# Substitutions in a minibinder against a winged helix-turn-helix protein

The target was a winged helix-turn-helix domain-containing protein from Enterobacteriaceae.

Target sequence: MDSDNKELFGYLIDNKVLVDIKNHRLISLSSEKAIDEKKIVGLRATMMRLLIYVLSAEPERIISNDEIMFYVWDSYKLSSSNQRLWQVMQSLEKKLIQFGIDEEFIVRVKPSGYYIKHQIVTPLYYFTSSM

Starting binder: GIELNIYSYPEEKDGKIEQRFVVLLDYEDPDNPGVWRVFATTLSLNEEQIDRIVELAEEGDIRPVYEYIEEVKQ

Modelled complex:
């Protein structure tokens, strides 16, 4: 069979954060204590696209601001700017830090770019589901 | 109700690749009908354990599912 029915669900970051692409959610992995003390936050579509783009980048590649603005904003017929990118990235980093991700996970590179610590990012594929 | 999703990923440990799983449960709060909550965790599972989690989730009570998962993680 030439097709593998593995569909990308999202990502696991540092064994702490589950990125649910379909539902635009960040989910904190539960501690061993309380079942209902999980943190969950929804992301706007632009912020989720930014996160997915960054997470899907090849290891150690520097992603330029222009590249991000094209794929996250311009290709969706949205206005973009370095200031808008900076604002959305700052907000995204704050959410990741709230979930326990090291503030050096996404690194800003002069003169205009970013890279991530790809070592703690694991793509996740659907195995089974039940309704 | 309960919505169960299980995702797999490989993990390298001591030069060996092991299959690890994320278990994601979206469940209706038994004390607040209409309110949905989430539980997510990672663990190693074999086929029998996966089947058991699926069976328990289909019964619709979140507590037995959670307790079984925590027992497996021990």
């Amino acid at each position: 069979m030439d097709s593998d029915n593995k569909e990308l669900f999202g990502y696991l970051i540092d064994n702490k954060v589950l990125v649910d692409i379909k539902n635009h959610r960040l989910i904190s992995l539960s501690s061993e204590k309380a079942i209902d003390e999980k943190k969950i936050v929804g992301l706007r579509a632009t912020m989720m696209r930014l996160l997915i783009y960054v997470l899907s980048a090849e290891p150690e590649r520097i992603i330029s601001n222009d590249e991000i603005m094209f794929y996250v904003w311009d290709s969706y017929k949205l206005s973009s700017s370095n200031q808008r990118l900076w604002q959305v990235m700052q907000s995204l980093e704050k959410k990741l830090i709230q979930f326990g991700i090291d503030e050096e996970f996404i690194v800003r590179v002069k003169p205009s770019g970013y890279y991530i610590k790809h070592q703690i990012v694991t793509p996740l594929y659907y195995f089974t589901s039940s309704m | 109700g309960i919505e169960l999703n299980i995702y797999s990923y490989p993990e390298e440990k001591d030069g060996k690749i092991e299959q690890r799983f994320v278990v994601l449960l979206d469940y209706e709060d038994p004390d607040n009908p209409g309110v949905w909550r989430v539980f997510a965790t990672t663990l190693s599972l074999n086929e029998e354990q996966i089947d058991r989690i699926v069976e328990l989730a289909e019964e619709g009570d979140i507590r037995p599912v959670y307790e079984y998962i925590e027992e497996v993680k021990q």

All structures and effects on binding reported here came from computation rather than experiment.

## The first strand and the second-strand salt bridge

Step 1 introduced E3V/P10T. Binder Glu3 had rested against target Met131, while Pro10 had no stable contact. The target was predicted to find this variant a tighter partner, and it became the reference, the design on which further substitutions were made. Val3 lost the contact and Thr10 only grazed target Thr122, leaving the gain unexplained.

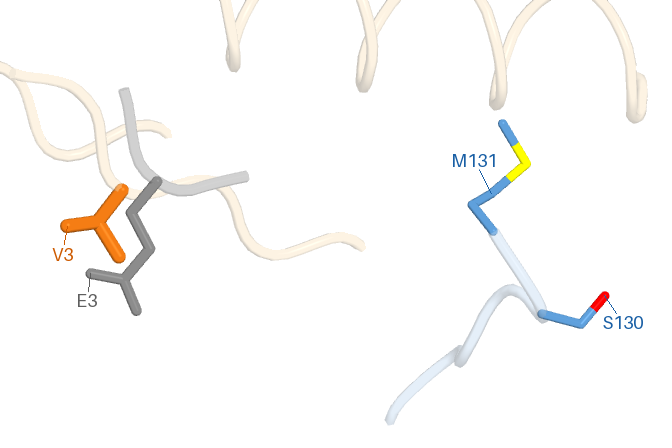
E3V near target Ser130 and Met131, with the old side chain gray, the new one orange and target residues blue. The close-ups each come from a single predicted structure, whose polar contacts are dashed; some don't hold up in repeat predictions, and the text doesn't count them.

Step 2, Y7D/D26A, replaced a tyrosine lying against target Phe9, Tyr125 and Tyr126 and an aspartate salt-bridged to target Arg25. Predicted affinity fell steeply. No reliable pose emerged; placing a charge among aromatic rings and removing the bridge could each have been costly.

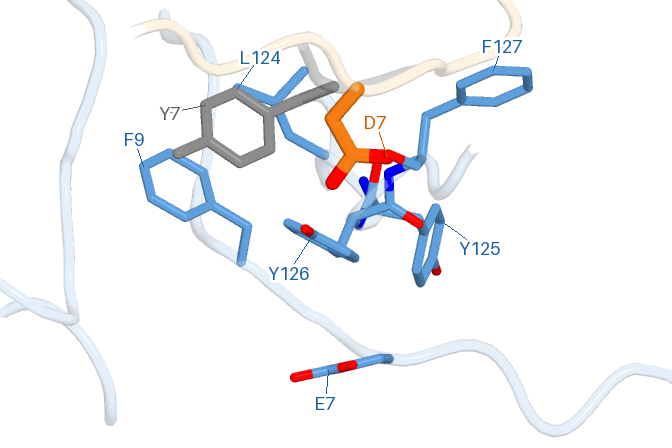
Y7D laid onto the earlier pose, near target Phe9, Tyr125 and Tyr126.

Step 3 tested Y9W/D26P. Binder Tyr9 had contacted target Leu12, Thr122 and Leu124, and Asp26 had paired with Arg25. The prediction was greatly reduced binding. The pose was again uncertain. Tryptophan may have been too large, or proline may have distorted the second strand besides removing its charge.

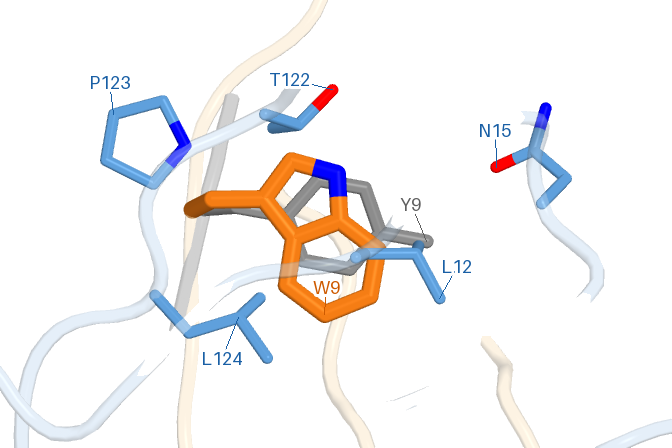
Y9W laid onto the earlier pose, near target Leu12, Thr122 and Leu124.

Step 4, D26R/S44E, changed the same aspartate and a loop serine without lasting target contact. In the model, the pair strongly disfavored complex formation. No dependable geometry resulted, but repulsion between binder Arg26 and target Arg25 was a plausible cause.

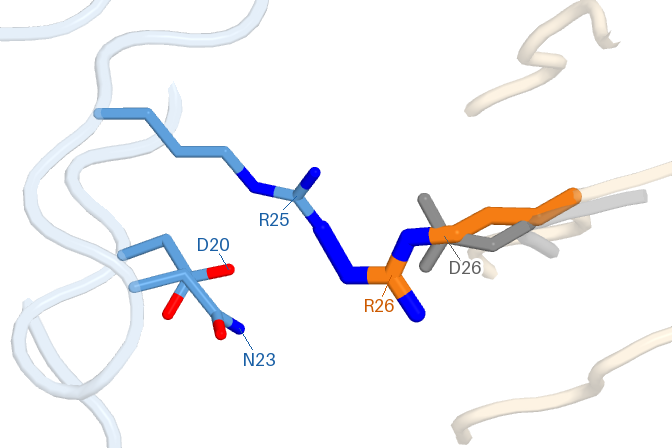
D26R near target Asp20, Asn23 and Arg25.

Step 5, Y9W/L24Y, revisited binder Tyr9 together with Leu24, which touched target Leu18 and Ile27. The variant was predicted to underperform the reference by far. It could not be placed with confidence. Two such results with Trp9 suggested crowding there, although both involved a second substitution.

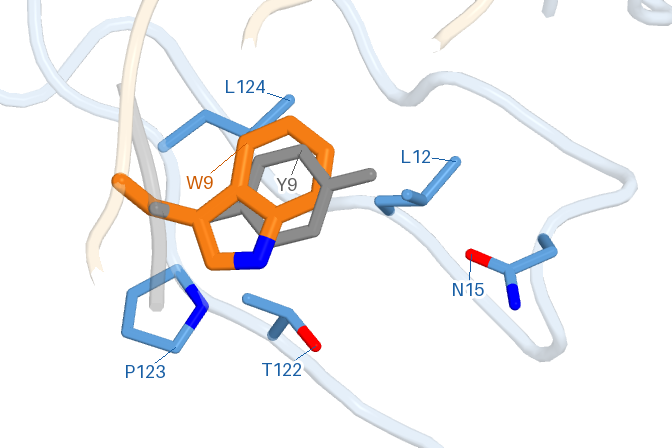
Y9W near target Leu12, Thr122 and Leu124.

In step 6, S8V/T41W, binder Ser8 had touched target Phe127 and hydrogen-bonded backbone to backbone with Tyr125, while Thr41 skimmed Leu29. Predicted binding suffered. Val8 kept those contacts and added packing against Tyr125, and Trp41 only brushed Leu29 and Ser30, so the contacts did not explain the loss.

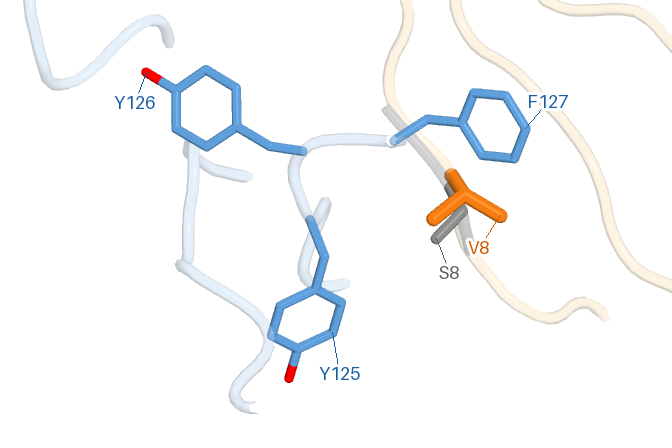
S8V beside target Tyr125, Tyr126 and Phe127.

Step 7 applied Y7L/S8E to the neighboring binder residues that met target Phe9 and Tyr125 through Phe127. The model made this a far tighter partner, and it became the reference. Leu7 retained the tyrosine's contacts and added target Leu124, while Glu8 kept the backbone bond and formed a salt bridge with target Lys6. Leucine may have fitted this hydrophobic patch better than a flat ring, but the two contributions were not separated.

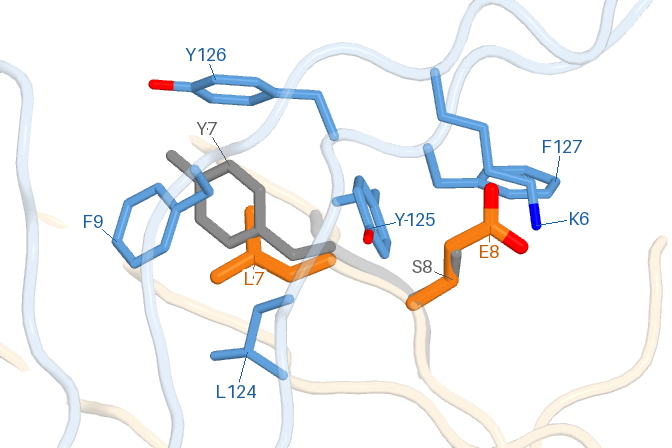
Y7L/S8E among target Lys6, Phe9 and Leu124 through Phe127.

## Position 9 and the third strand

Step 8, Y9T/A40Y, replaced the tyrosine spanning target Leu12, Thr122 and Leu124 and an alanine lightly touching Leu18, Ile27, Ser28 and Leu29. Computed affinity dropped sharply. Thr9 hydrogen-bonded to the backbone of target Pro123 but retained only the Leu124 packing, and Tyr40 leaned on Leu29. Lost hydrophobic coverage, added bulk at position 40, or both were probably responsible.

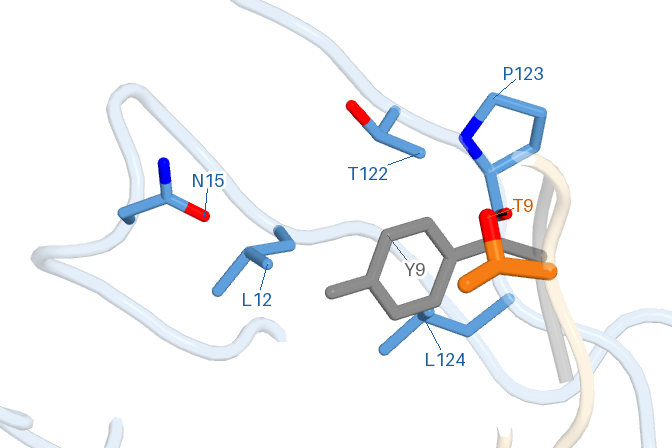
Y9T near target Leu12, Thr122, Pro123 and Leu124.

Step 9, V38Q/A40K, altered that alanine again, along with a valine resting on target Ile27. The call from the model was much weaker binding. The pose shifted, with Gln38 against target Ile27 and Ile40, and Lys40 against Ile27 and Leu29. These long polar side chains may have suited the nonpolar surface poorly.

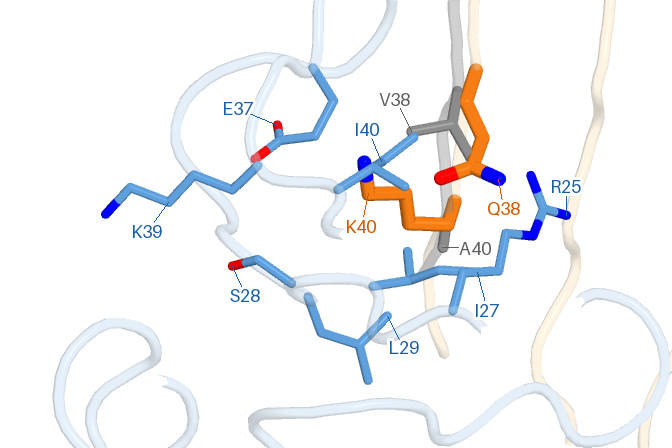
V38Q/A40K near target Ile27, Leu29 and Ile40.

Step 10, A40D/I50T, changed the lightly engaged Ala40 and a helix isoleucine touching target Phe127. Modelled complex formation was essentially unaffected, and the reference stayed. Asp40 gained hydrogen bonds with target Ser30 and a salt bridge with Lys38, and Thr50 still met Phe127. Lost packing between binder Tyr9 and target Leu12, and between binder Val38 and target Ile27, may have offset the gains.

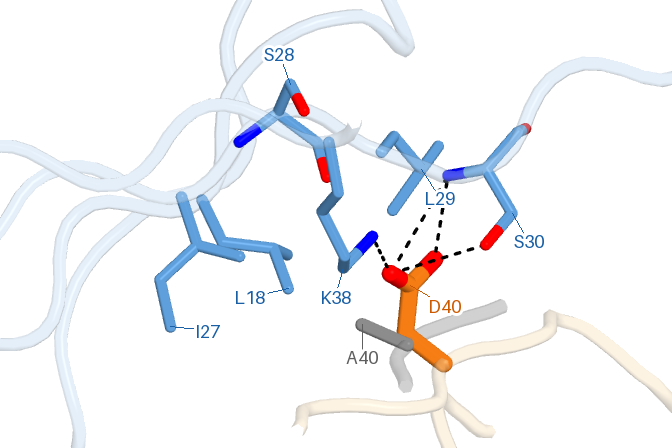
A40D near target Leu29, Ser30 and Lys38.

## The strand pairing around position 7

In step 11, N5M/L7F, binder Asn5 had grazed target Tyr126, and Leu7 had sat among Phe9, Leu124, Tyr125 and Tyr126. The variant fell short of the reference in predicted binding. Phe7 kept those neighbors and Met5 reached target Phe9, but the pose moved and the backbone bonds from binder Ile6 to target Phe127 and from Glu8 to Tyr125 disappeared. Extra bulk may have pried the strands apart.

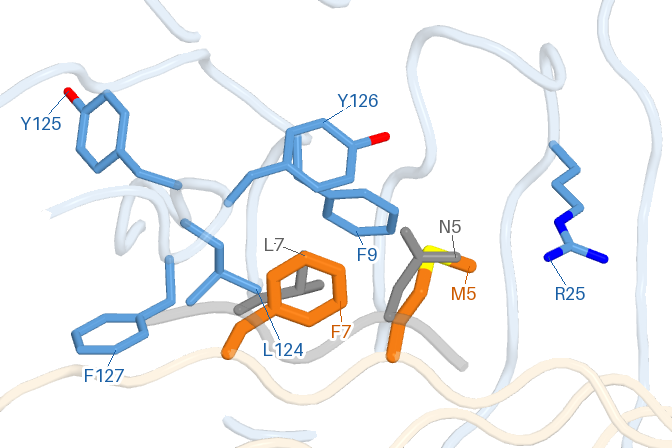
N5M/L7F near target Phe9 and Leu124 through Phe127.

Step 12, L7M/Y9V, replaced the two binder residues that shared target Leu124. Binding worsened in the prediction. Met7 preserved the leucine's contacts, whereas Val9 no longer reached target Leu12 or Thr122, making the shorter side chain at position 9 the likelier cause.

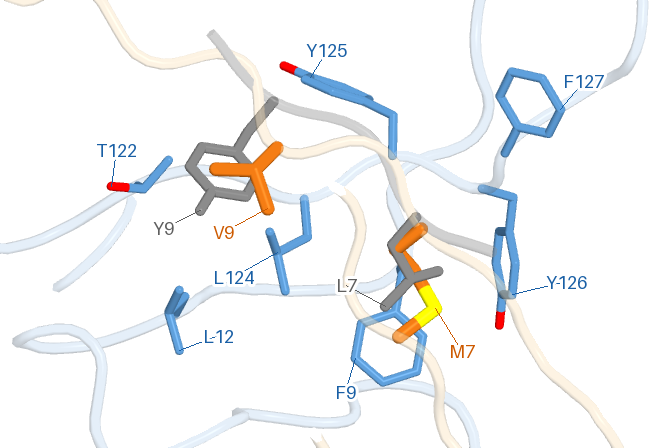
L7M/Y9V near target Phe9, Leu12, Thr122 and Leu124.

Step 13, L7P/F21I, changed the same leucine and a second-strand phenylalanine lying on target Phe127. The target was expected to find this a much looser partner. In a shifted pose, Pro7 lost target Tyr125 and Tyr126, Ile21 made no lasting contact, and binder Ile6 lost its backbone bond. Proline, with its constrained backbone and no amide hydrogen, probably disrupted strand pairing.

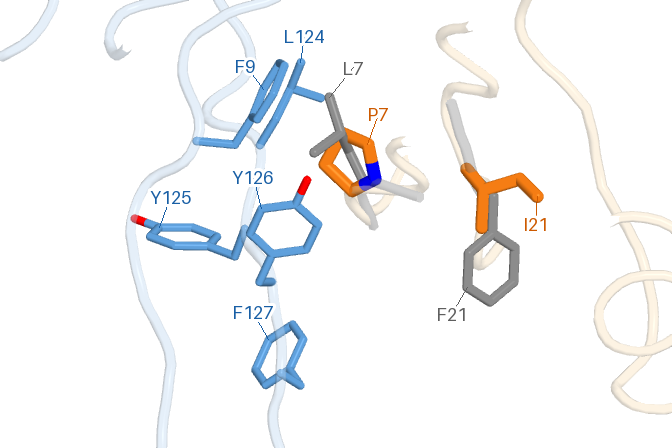
L7P/F21I near target Phe9 and Leu124 through Phe127.

## Around target Lys6 and Phe127

Step 14, E8Q/Y66L, replaced the glutamate bridged to target Lys6 and a helix tyrosine without stable target contact. Predicted affinity held, and neither substitution was kept. Gln8 lost the bridge but retained its backbone bond to target Tyr125, while binder Ala40 gained one to Ser30. The bridge appeared dispensable, or its loss was compensated.

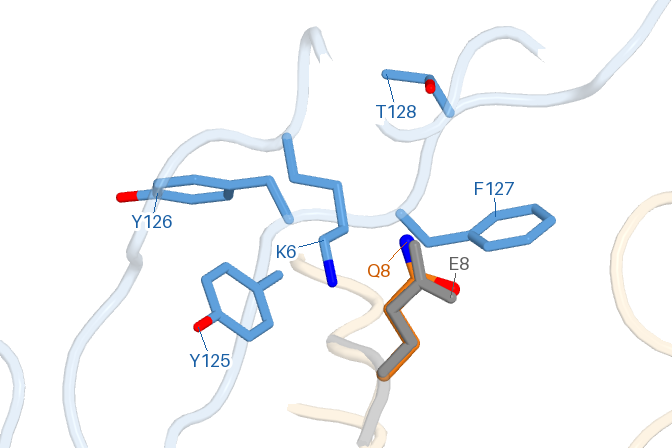
E8Q near target Lys6, Tyr125 and Phe127.

In step 15, F21S/D51L, binder Phe21 had covered target Phe127 and Asp51 had brushed Ser129. The prediction showed little change in binding, so the reference remained. Ser21 lost contact, while Leu51 reached target Met131. Either the ring contributed little or the new contact made up for it.

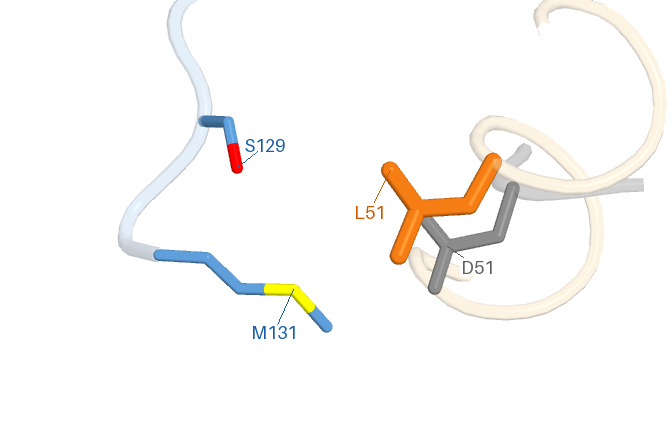
D51L near target Ser129 and Met131.

Step 16, E8Q/Q19F, again replaced the partner of target Lys6, along with a glutamine skimming Phe127. Complex formation was computed to be about as favorable as before, and the pair was not adopted. Gln8 kept its backbone bond and Phe19 found no stable partner. New backbone bonds from binder Leu4 and Ile6 to target Ser130 and Thr128 brought no net gain.

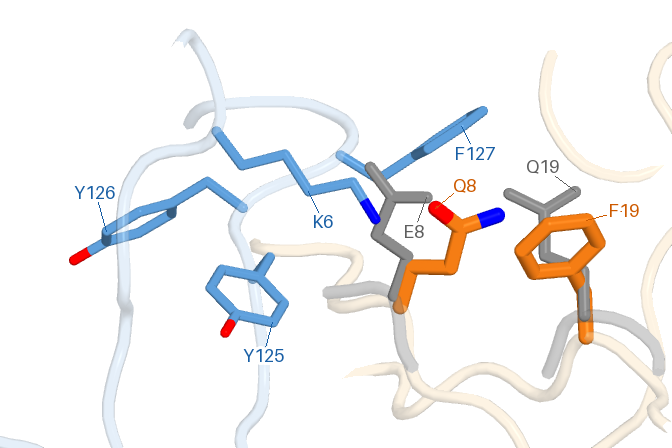
E8Q/Q19F near target Lys6, Tyr125 and Phe127.

Step 17, L7M/F21W, changed the leucine beside target Phe9 and the ring on Phe127. The variant roughly matched the reference in predicted binding without replacing it. Met7 retained target Phe9, Leu124 and Tyr125, and Trp21 stayed on Phe127. This tolerance of methionine further implicated Y9V in step 12.

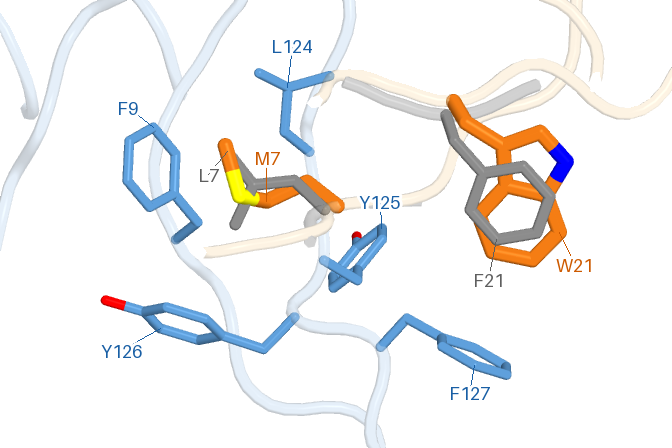
L7M/F21W near target Phe9, Leu124, Tyr125 and Phe127.

In step 18, I6T/E8L, both original binder residues had touched target Phe127 and bonded to the target backbone, with Glu8 also bridging to Lys6. Modelled binding was about the same, and the reference stood. Thr6 lost its packing and Leu8 the bridge, but both backbone bonds survived, suggesting that these mattered more than the side chains.

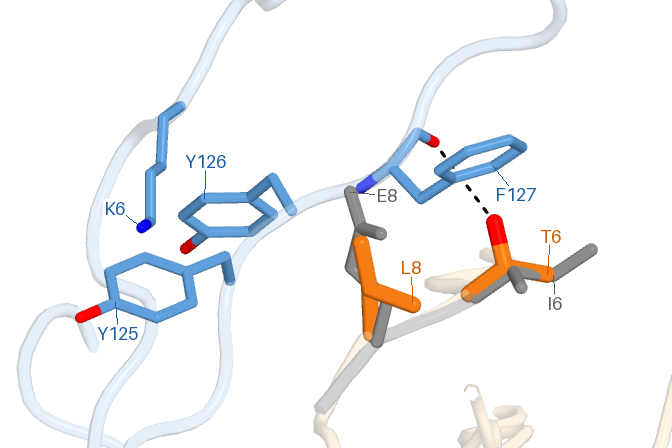
I6T/E8L near target Lys6, Tyr125 and Phe127.

Step 19, E8F/F21Y, replaced two binder residues that met at target Phe127. The variant was predicted to be a comparable partner and was not retained. Phe8 lay against target Lys6, Tyr125, Tyr126 and Phe127 with its backbone bond intact, and Tyr21 still touched Phe127. Position 8 thus seemed to accept varied chemistry.

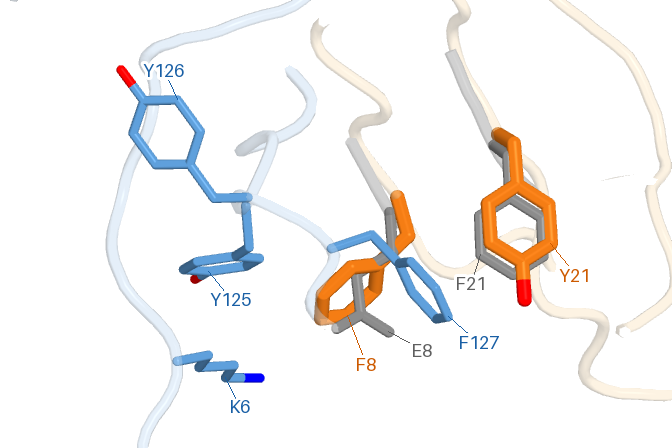
E8F/F21Y near target Lys6 and Tyr125 through Phe127.

## The interface as a whole

The best design came from step 7 and carried E3V/Y7L/S8E/P10T. It had a confidently modelled interface and was predicted to bind far better than the starting binder.

Final binder: GIVLNILEYTEEKDGKIEQRFVVLLDYEDPDNPGVWRVFATTLSLNEEQIDRIVELAEEGDIRPVYEYIEEVKQ

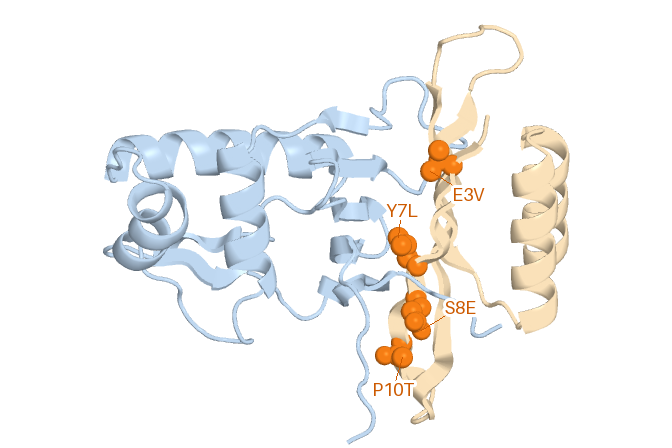
The final complex, with the target pale blue, the binder pale orange and side chains differing from the start as orange spheres.

The predictions favored a first binder strand paired with the target, through backbone bonds from position 6 to Phe127 and from position 8 to Tyr125. Position 7 did best with leucine, or alternatively methionine, against target Phe9 and Leu124 through Tyr126. Position 9 favored tyrosine, reaching target Leu12, Thr122 and Leu124. Binder Val22, Leu24 and Val38 extended the hydrophobic surface over target Leu18, Leu124, Phe9 and Ile27. Every variant lacking Asp26, the partner of target Arg25, fared far worse. Side chains at positions 6, 8, 21 and 50, around target Phe127, were more forgiving.

Because substitutions came in pairs, individual assignments remain inferences. The predictions argued against proline in the contacting strands, aspartate or aromatic rings at position 7, tryptophan or short side chains at 9, loss of the acid at 26, and tyrosine or lysine at 40.